Point mutations in a minibinder against the molybdopterin synthase sulfur carrier subunit

This site asks a binder to cover exposed nonpolar side chains, on β-strands and nearby loops, while accommodating the charged and amide groups that lie among them. The target is the molybdopterin synthase sulfur carrier subunit from Sphingomonadales, and the binder is a 94-residue helical miniprotein.

Target sequence: MQIIYFASVRETVGRDGDEYDLPDGIQSIDDCLTWLSAQSSAHAAAFANPEKLRFALDQQMAKSNASLKDARELAIFPPVTGG

Starting binder: SKELIKKAAEEYKERIKELDPYDSDRILYIFELGVAAIQSGDEKILKEALDLFKKRFKIANEKEKRRMRLFLLFLGSEEGPFGERFKELYEELQ

In silico complex, binder last:
Amino acid sequence: MQIIYFASVRETVGRDGDEYDLPDGIQSIDDCLTWLSAQSSAHAAAFANPEKLRFALDQQMAKSNASLKDARELAIFPPVTGG
Amino acid sequence: SKELIKKAAEEYKERIKELDPYDSDRILYIFELGVAAIQSGDEKILKEALDLFKKRFKIANEKEKRRMRLFLLFLGSEEGPFGERFKELYEELQ
């Protein structure tokens, strides 16, 4: 599965993206964020406020509870409004 | 503040001008200019960002086009007339 990081998420993670074979039991975007946060301090910092992040699965905007079943690409964006 | 956002927008435009037209980093700064347009509500910044998106898309390779569509999808998901302008461009560039 391809994961793509945008803007300040990309800067905090330190790279444009990753490709993973997700473990069994990773079913939702939320599960994926939790798993990635356990993999590195950079991901944990980038995902510190996951409720403020925006997501797209396979070129469609998605909510954090969306299923990753059959998904090939997850894009992660920061919030647009600062205040 | 909107003053800081407009100052950042001028810096993004300078970085875009400094980069080679085919450099993929242009796409990142064009995206940041689009974010600045939404944050500031400044119509001049919006028109500049939309124009730069269109121009860069015409010369983009397939990987770059996928990234630019994702940027437009994200910006177009913002509520309000500026988000609607990015959504219209997203639909145009399908």
């Amino acid at each position: 599965m391809q994961i793509i990081y945008f803007a300040s998420v990309r800067e905090t993670v330190g790279r444009d993206g990753d490709e993973y074979d997700l473990p069994d039991g990773i079913q939702s975007i939320d599960d994926c964020l939790t798993w990635l946060s356990a993999q590195s301090s950079a991901h944990a910092a980038a995902f510190a406020n996951p409720e403020k992040l925006r997501f797209a699965l396979d070129q469609q905007m998605a909510k954090s509870n969306a299923s990753l079943k059959d998904a090939r690409e997850l894009a992660i964006f920061p919030p647009v409004t600062g205040g | 503040s909107k003053e800081l956002i407009k100052k950042a927008a001028e810096e993004y435009k300078e970085r875009i001008k400094e980069l080679d037209p085919y450099d993929s980093d242009r796409i990142l700064y064009i995206f940041e200019l689009g974010v600045a347009a939404i944050q500031s509500g400044d119509e001049k910044i919006l028109k500049e960002a939309l124009d730069l998106f269109k121009k860069r898309f015409k010369i983009a390779n397939e990987k770059e086009k996928r990234r630019m569509r994702l940027f437009l999808l994200f910006l177009g998901s913002e509520e309000g007339p500026f988000g609607e302008r990015f959504k219209e461009l997203y639909e145009e560039l399908q």

All structures and effects on binding come from computed models of the complex, and none is measured. Each mutant is made from, and compared with, the best design so far, called the reference. Mutations are always in the binder.

1. L70->A shortens a helix 4 leucine that rests against target F6, Q59 and A75. Predicted affinity falls. The mutant has no reliably modelled binding position, but alanine is probably too small to fill the space among these residues.

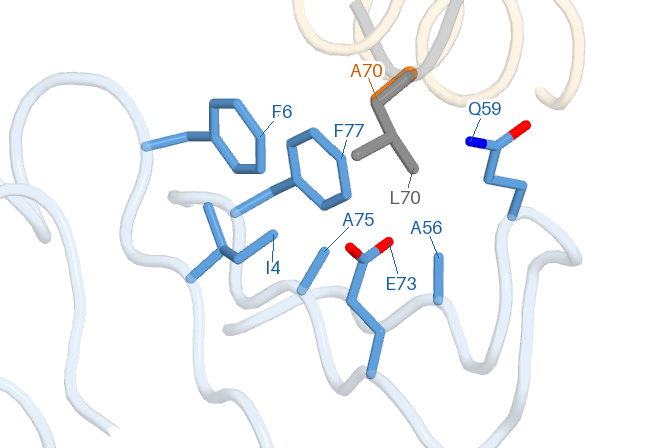
L70->A near target F6, Q59 and A75, with the old side chain gray, the new one orange and target residues blue. These views use one predicted model apiece and draw its polar contacts as dashes; the description keeps to bonds found in a majority of the models.

2. S77->E + E78->W alters both polar partners of target R54: binder S77 hydrogen-bonds to it, while E78 forms a salt bridge with it and touches target V80. The pair is predicted to weaken binding. The complex is too uncertain to inspect, and neither mutation can be singled out, though the new glutamate apparently does not make up for what is removed.

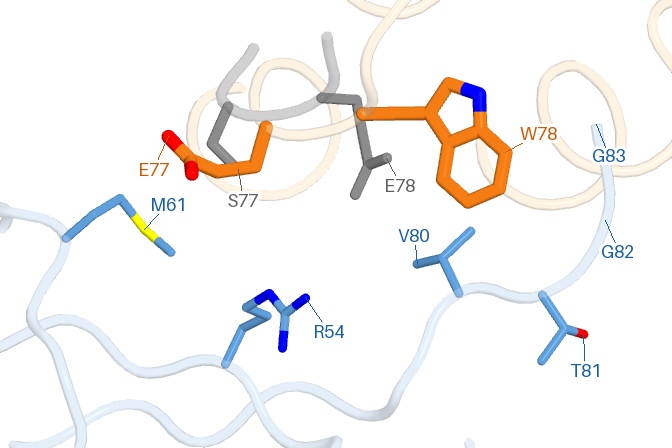
S77->E + E78->W with target R54, M61, V80 and T81.

3. S77->L changes only the serine that hydrogen-bonds to target R54. The predicted effect is negative, and the binder's placement becomes doubtful. Leucine cannot make that bond, and its bulk may also crowd the end of helix 4.

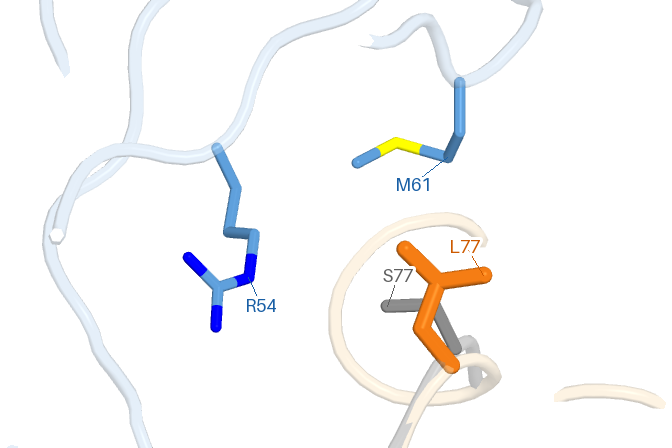
S77->L beside target R54 and M61.

4. L73->N puts an amide in place of the helix 4 leucine lying across target Q59, Q60 and M61. Predicted affinity drops. No dependable complex emerges; a plausible cause is the loss of nonpolar contact with the methionine and the glutamines' methylene groups.

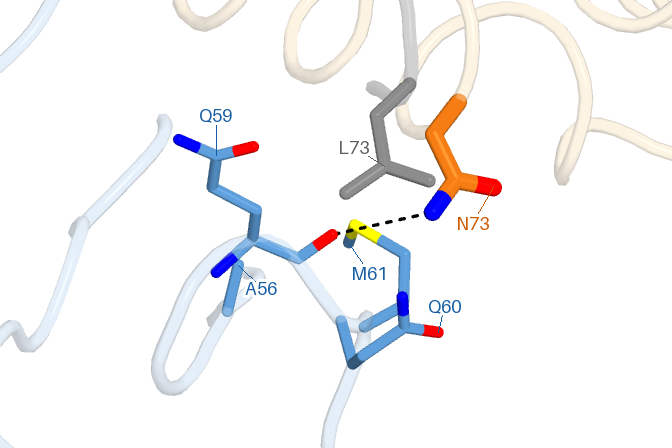
L73->N with target A56, Q59, Q60 and M61.

5. L28->Q + L73->A replaces a helix 2 leucine that grazes target R10, along with the leucine covering target Q59, Q60 and M61. Binding is predicted to weaken, and the docking is unresolved. Lost packing at binder position 73 would agree with mutant 4, although the glutamine may contribute.

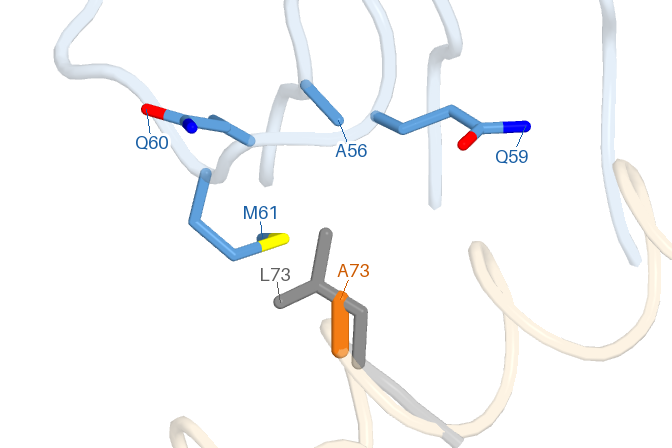
L73->A with target A56, Q59, Q60 and M61.

6. F31->Y + I38->K changes two helix 2 residues that contact target A7 and V80, respectively. Predicted affinity is essentially unchanged, so the reference stays. Y31 still meets target A7, while K38 has no stable partner. Binder S77 loses its hydrogen bond to target R54, and binder E78 gains packing against that arginine. These helix 2 positions seem tolerant, unless opposing effects cancel.

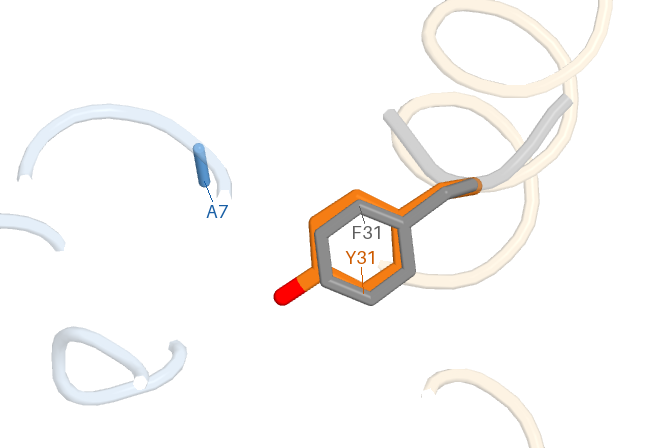
F31->Y beside target A7.

7. L73->W enlarges the side chain that lies on target Q59, Q60 and M61. The predicted effect is negative. The model does not settle on an arrangement, but the result suggests that hydrophobicity alone is insufficient: a broad, rigid indole may not fit where leucine does.

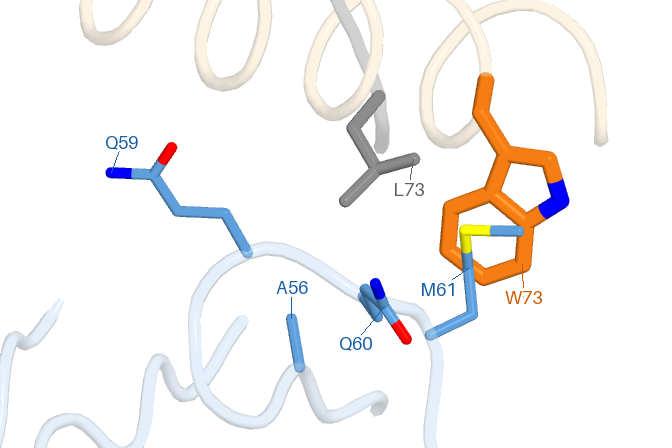
L73->W with target A56, Q59, Q60 and M61.

8. L70->I + S77->E exchanges the leucine on target F6, Q59 and A75 for its isomer, and the serine bonded to target R54 for an acid. Predicted affinity falls, with no trustworthy geometry to examine. Isoleucine's β-branch may fit poorly, or glutamate may be too long, since every larger residue tried at binder position 77 accompanies a predicted loss.

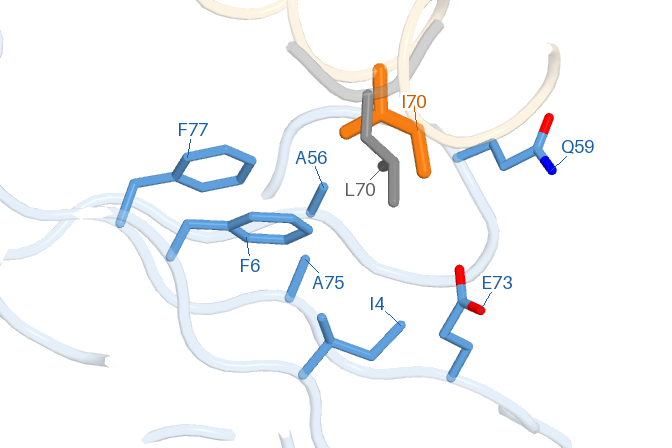
L70->I with target residues including F6, Q59 and A75.

9. I45->L + L73->K combines a conservative change in helix 3, at a residue without regular target contact, with a charge at the position facing target Q59, Q60 and M61. The combination is predicted to weaken binding. The binding mode is uncertain, but lysine is the likelier cause, as those three residues offer it no countercharge.

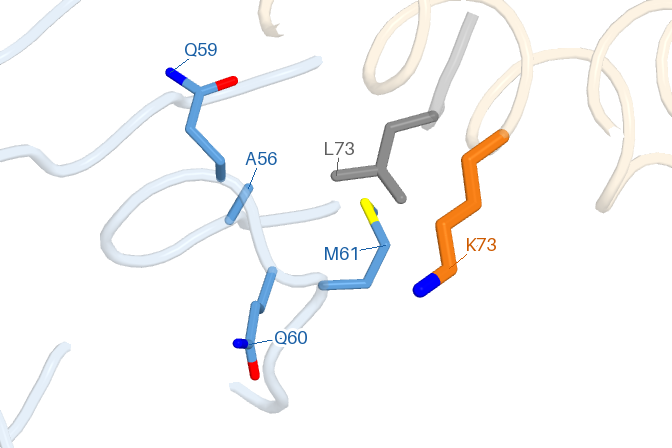
L73->K with target A56, Q59, Q60 and M61.

10. E32->L + L73->Y replaces a helix 2 glutamate that only brushes target A7 and the leucine on target Q59, Q60 and M61. Predicted affinity declines, and the contacts cannot be reliably assigned. As with tryptophan, an aromatic ring may be the wrong shape here, though its effect is not separated from that of E32->L.

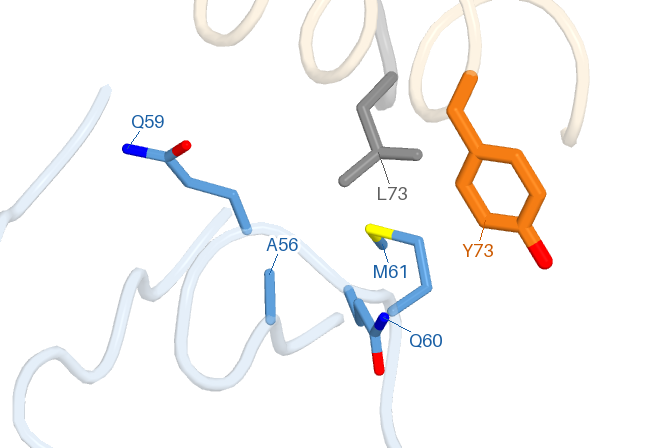
L73->Y with target A56, Q59, Q60 and M61.

11. F71->Y adds a hydroxyl to the helix 4 ring that sits against target F6. Predicted affinity rises, and this mutant becomes the reference. Y71 keeps the ring contact and hydrogen-bonds to the backbone of target A7. Elsewhere, binder L28 now meets target A7, and binder K63 forms a salt bridge with target D16. The gain plausibly comes from adding a polar bond without sacrificing aromatic packing.

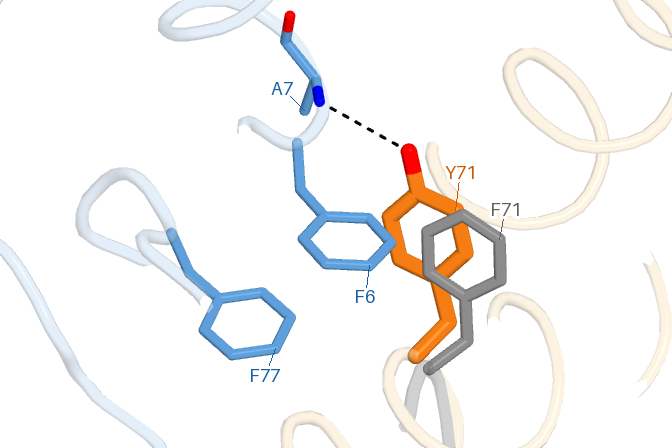
F71->Y with target F6, A7 and F77.

12. E78->D removes one methylene from the loop glutamate that pairs with target R54 and leans on target V80. The predicted effect is negative. D78 holds no consistent contact with the target despite its unchanged charge, which suggests that this position needs glutamate's reach.

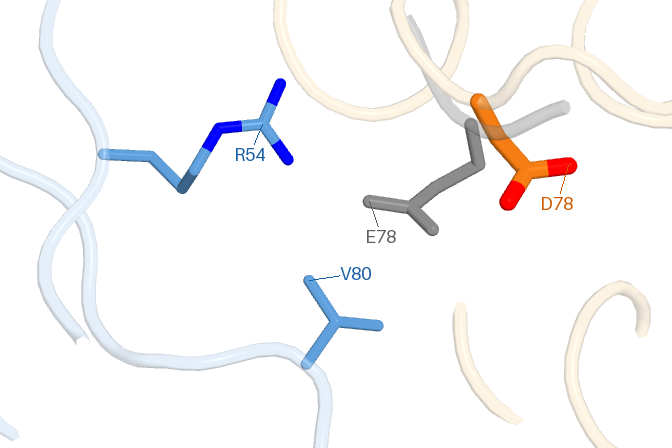
E78->D with target R54 and V80.

13. F31->R + L73->S makes two nonpolar residues polar, the first touching target A7 and the second target Q59, Q60 and M61. Predicted affinity falls sharply, and the binder can no longer be placed with confidence. Serine probably gives up leucine's packing, while the arginine's share is unknown.

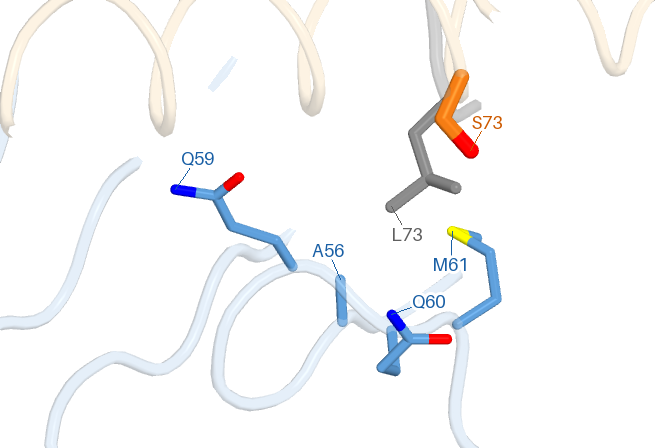
L73->S with target A56, Q59, Q60 and M61.

14. I45->L + L73->A changes the helix 3 isoleucine, which lacks a stable target partner, and truncates the leucine on target Q59, Q60 and M61. Binding is predicted to weaken greatly, again without a well-defined complex. Truncation is the more likely cause, given that every mutant lacking binder L73 fares worse than its reference.

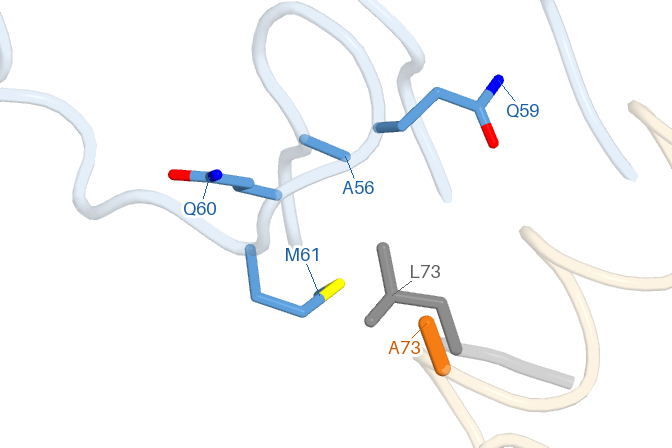
L73->A beside target A56, Q59, Q60 and M61.

15. F31->N + L72->I replaces the ring touching target A7 with a small amide and isomerizes a helix 4 leucine that has no persistent target contact. The pair is predicted to strengthen binding substantially and joins Y71 in the new reference. Neither new residue steadily touches the target. Binder I38, R67 and Y71 gain packing against target V80, I4 and F77, respectively. Binder L28 leaves target A7, and target D16 loses its salt bridge with binder K63 and its packing with R67. The helices may settle differently on the nonpolar surface, but the contacts do not reveal why, or which mutation is responsible.

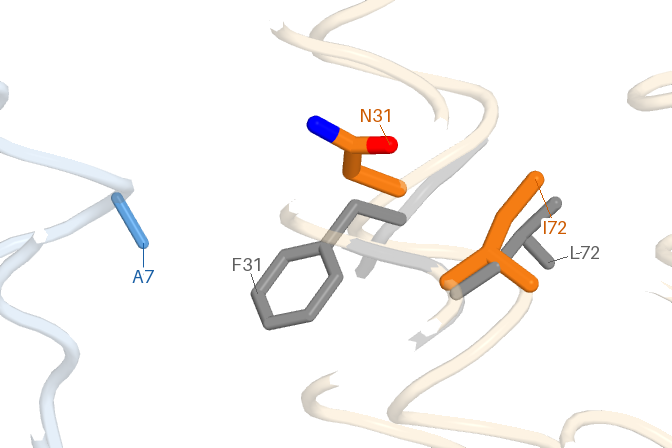
F31->N + L72->I with target A7.

16. R66->Y + E78->R changes two salt-bridging residues: binder R66 pairs with target E73, and binder E78 pairs with target R54 while touching V80. The predicted effect is strongly negative. Y66 packs against and hydrogen-bonds to target Q59 and E73. R78 still touches target V80 but brings its positive charge close to target R54. Binder K63 and R67 regain their lost contacts with target D16, while binder I38, R67 and L70 lose packing against target V80, I4 and A75, respectively. Repulsion and the loss of both original salt bridges are likely causes, although the two mutations are not tested separately.

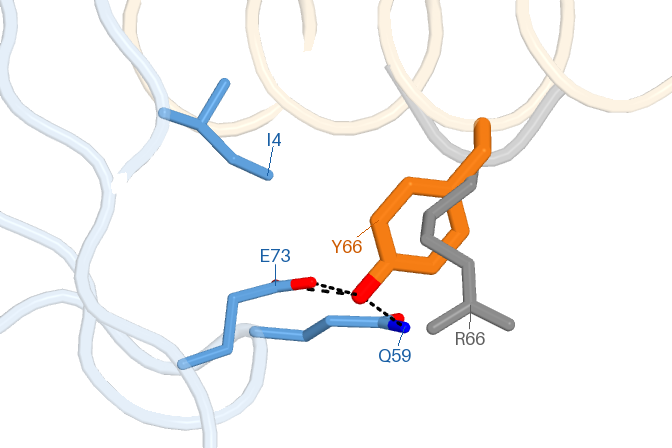
R66->Y with target I4, Q59 and E73.

17. R67->L replaces a helix 4 arginine that lies against target I4 and F6 and holds target D16 through a salt bridge and a hydrogen bond to its backbone. Predicted affinity falls. L67 keeps the packing but makes neither polar bond. Binder S77 also loses its hydrogen bond to target R54, while binder Q39 gains packing against target V80. Arginine seems to suit this spot because it has both a nonpolar stem and a charged tip.

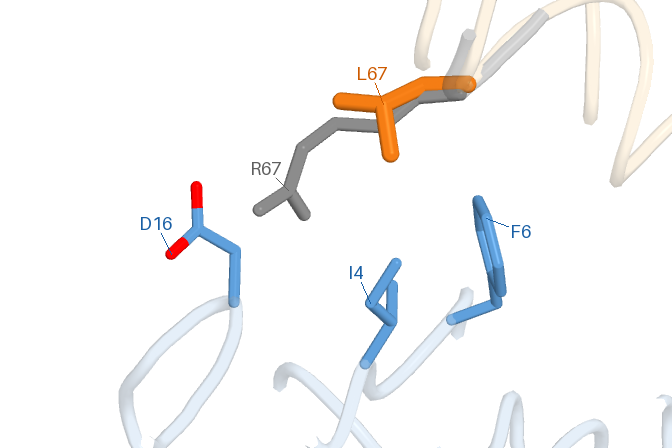
L67 in place of R67, with target I4, F6 and D16.

The best design is mutant 15, which carries F31->N + F71->Y + L72->I. Its interface is confidently modelled, and its predicted binding is far stronger than that of the starting binder.

Final binder: SKELIKKAAEEYKERIKELDPYDSDRILYINELGVAAIQSGDEKILKEALDLFKKRFKIANEKEKRRMRLYILFLGSEEGPFGERFKELYEELQ

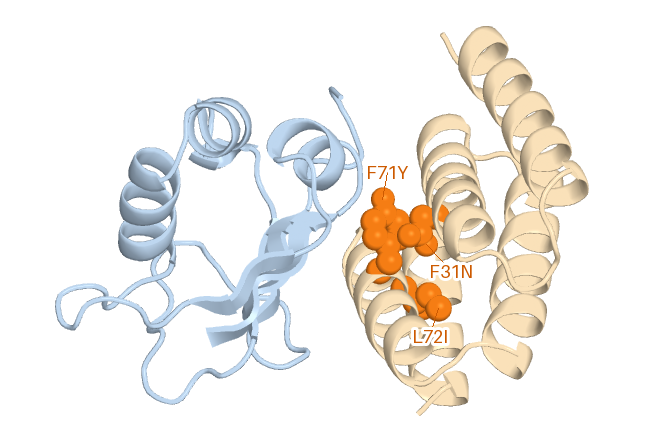
The whole final complex, with the target pale blue, the binder pale orange and the side chains that differ from the start as orange spheres.

The predictions favor a closely fitted nonpolar face on binder helix 4. L70 covers target F6, Q59 and A75; L73 covers target Q59, Q60 and M61; and F74, never mutated, lies against target R54, F77 and V80. Tyrosine is preferred to phenylalanine at binder position 71, where it contacts target F6 and F77, although its hydrogen bond to target A7 is not evident in the final model. On helix 2, I38 and Q39 engage target V80, and position 31 need not be aromatic. N31 and I72 are supported only as a pair.

Around this core, the predictions favor complementary charges with enough reach: binder R66 for target E73, binder R67 for target D16, and binder E78, beside the small hydrogen-bonding S77, for target R54. On the binder, they argue against truncating L70, replacing L73 with a smaller, polar or aromatic residue, enlarging S77, removing the charged tip of R67, and shortening E78 or reversing its charge.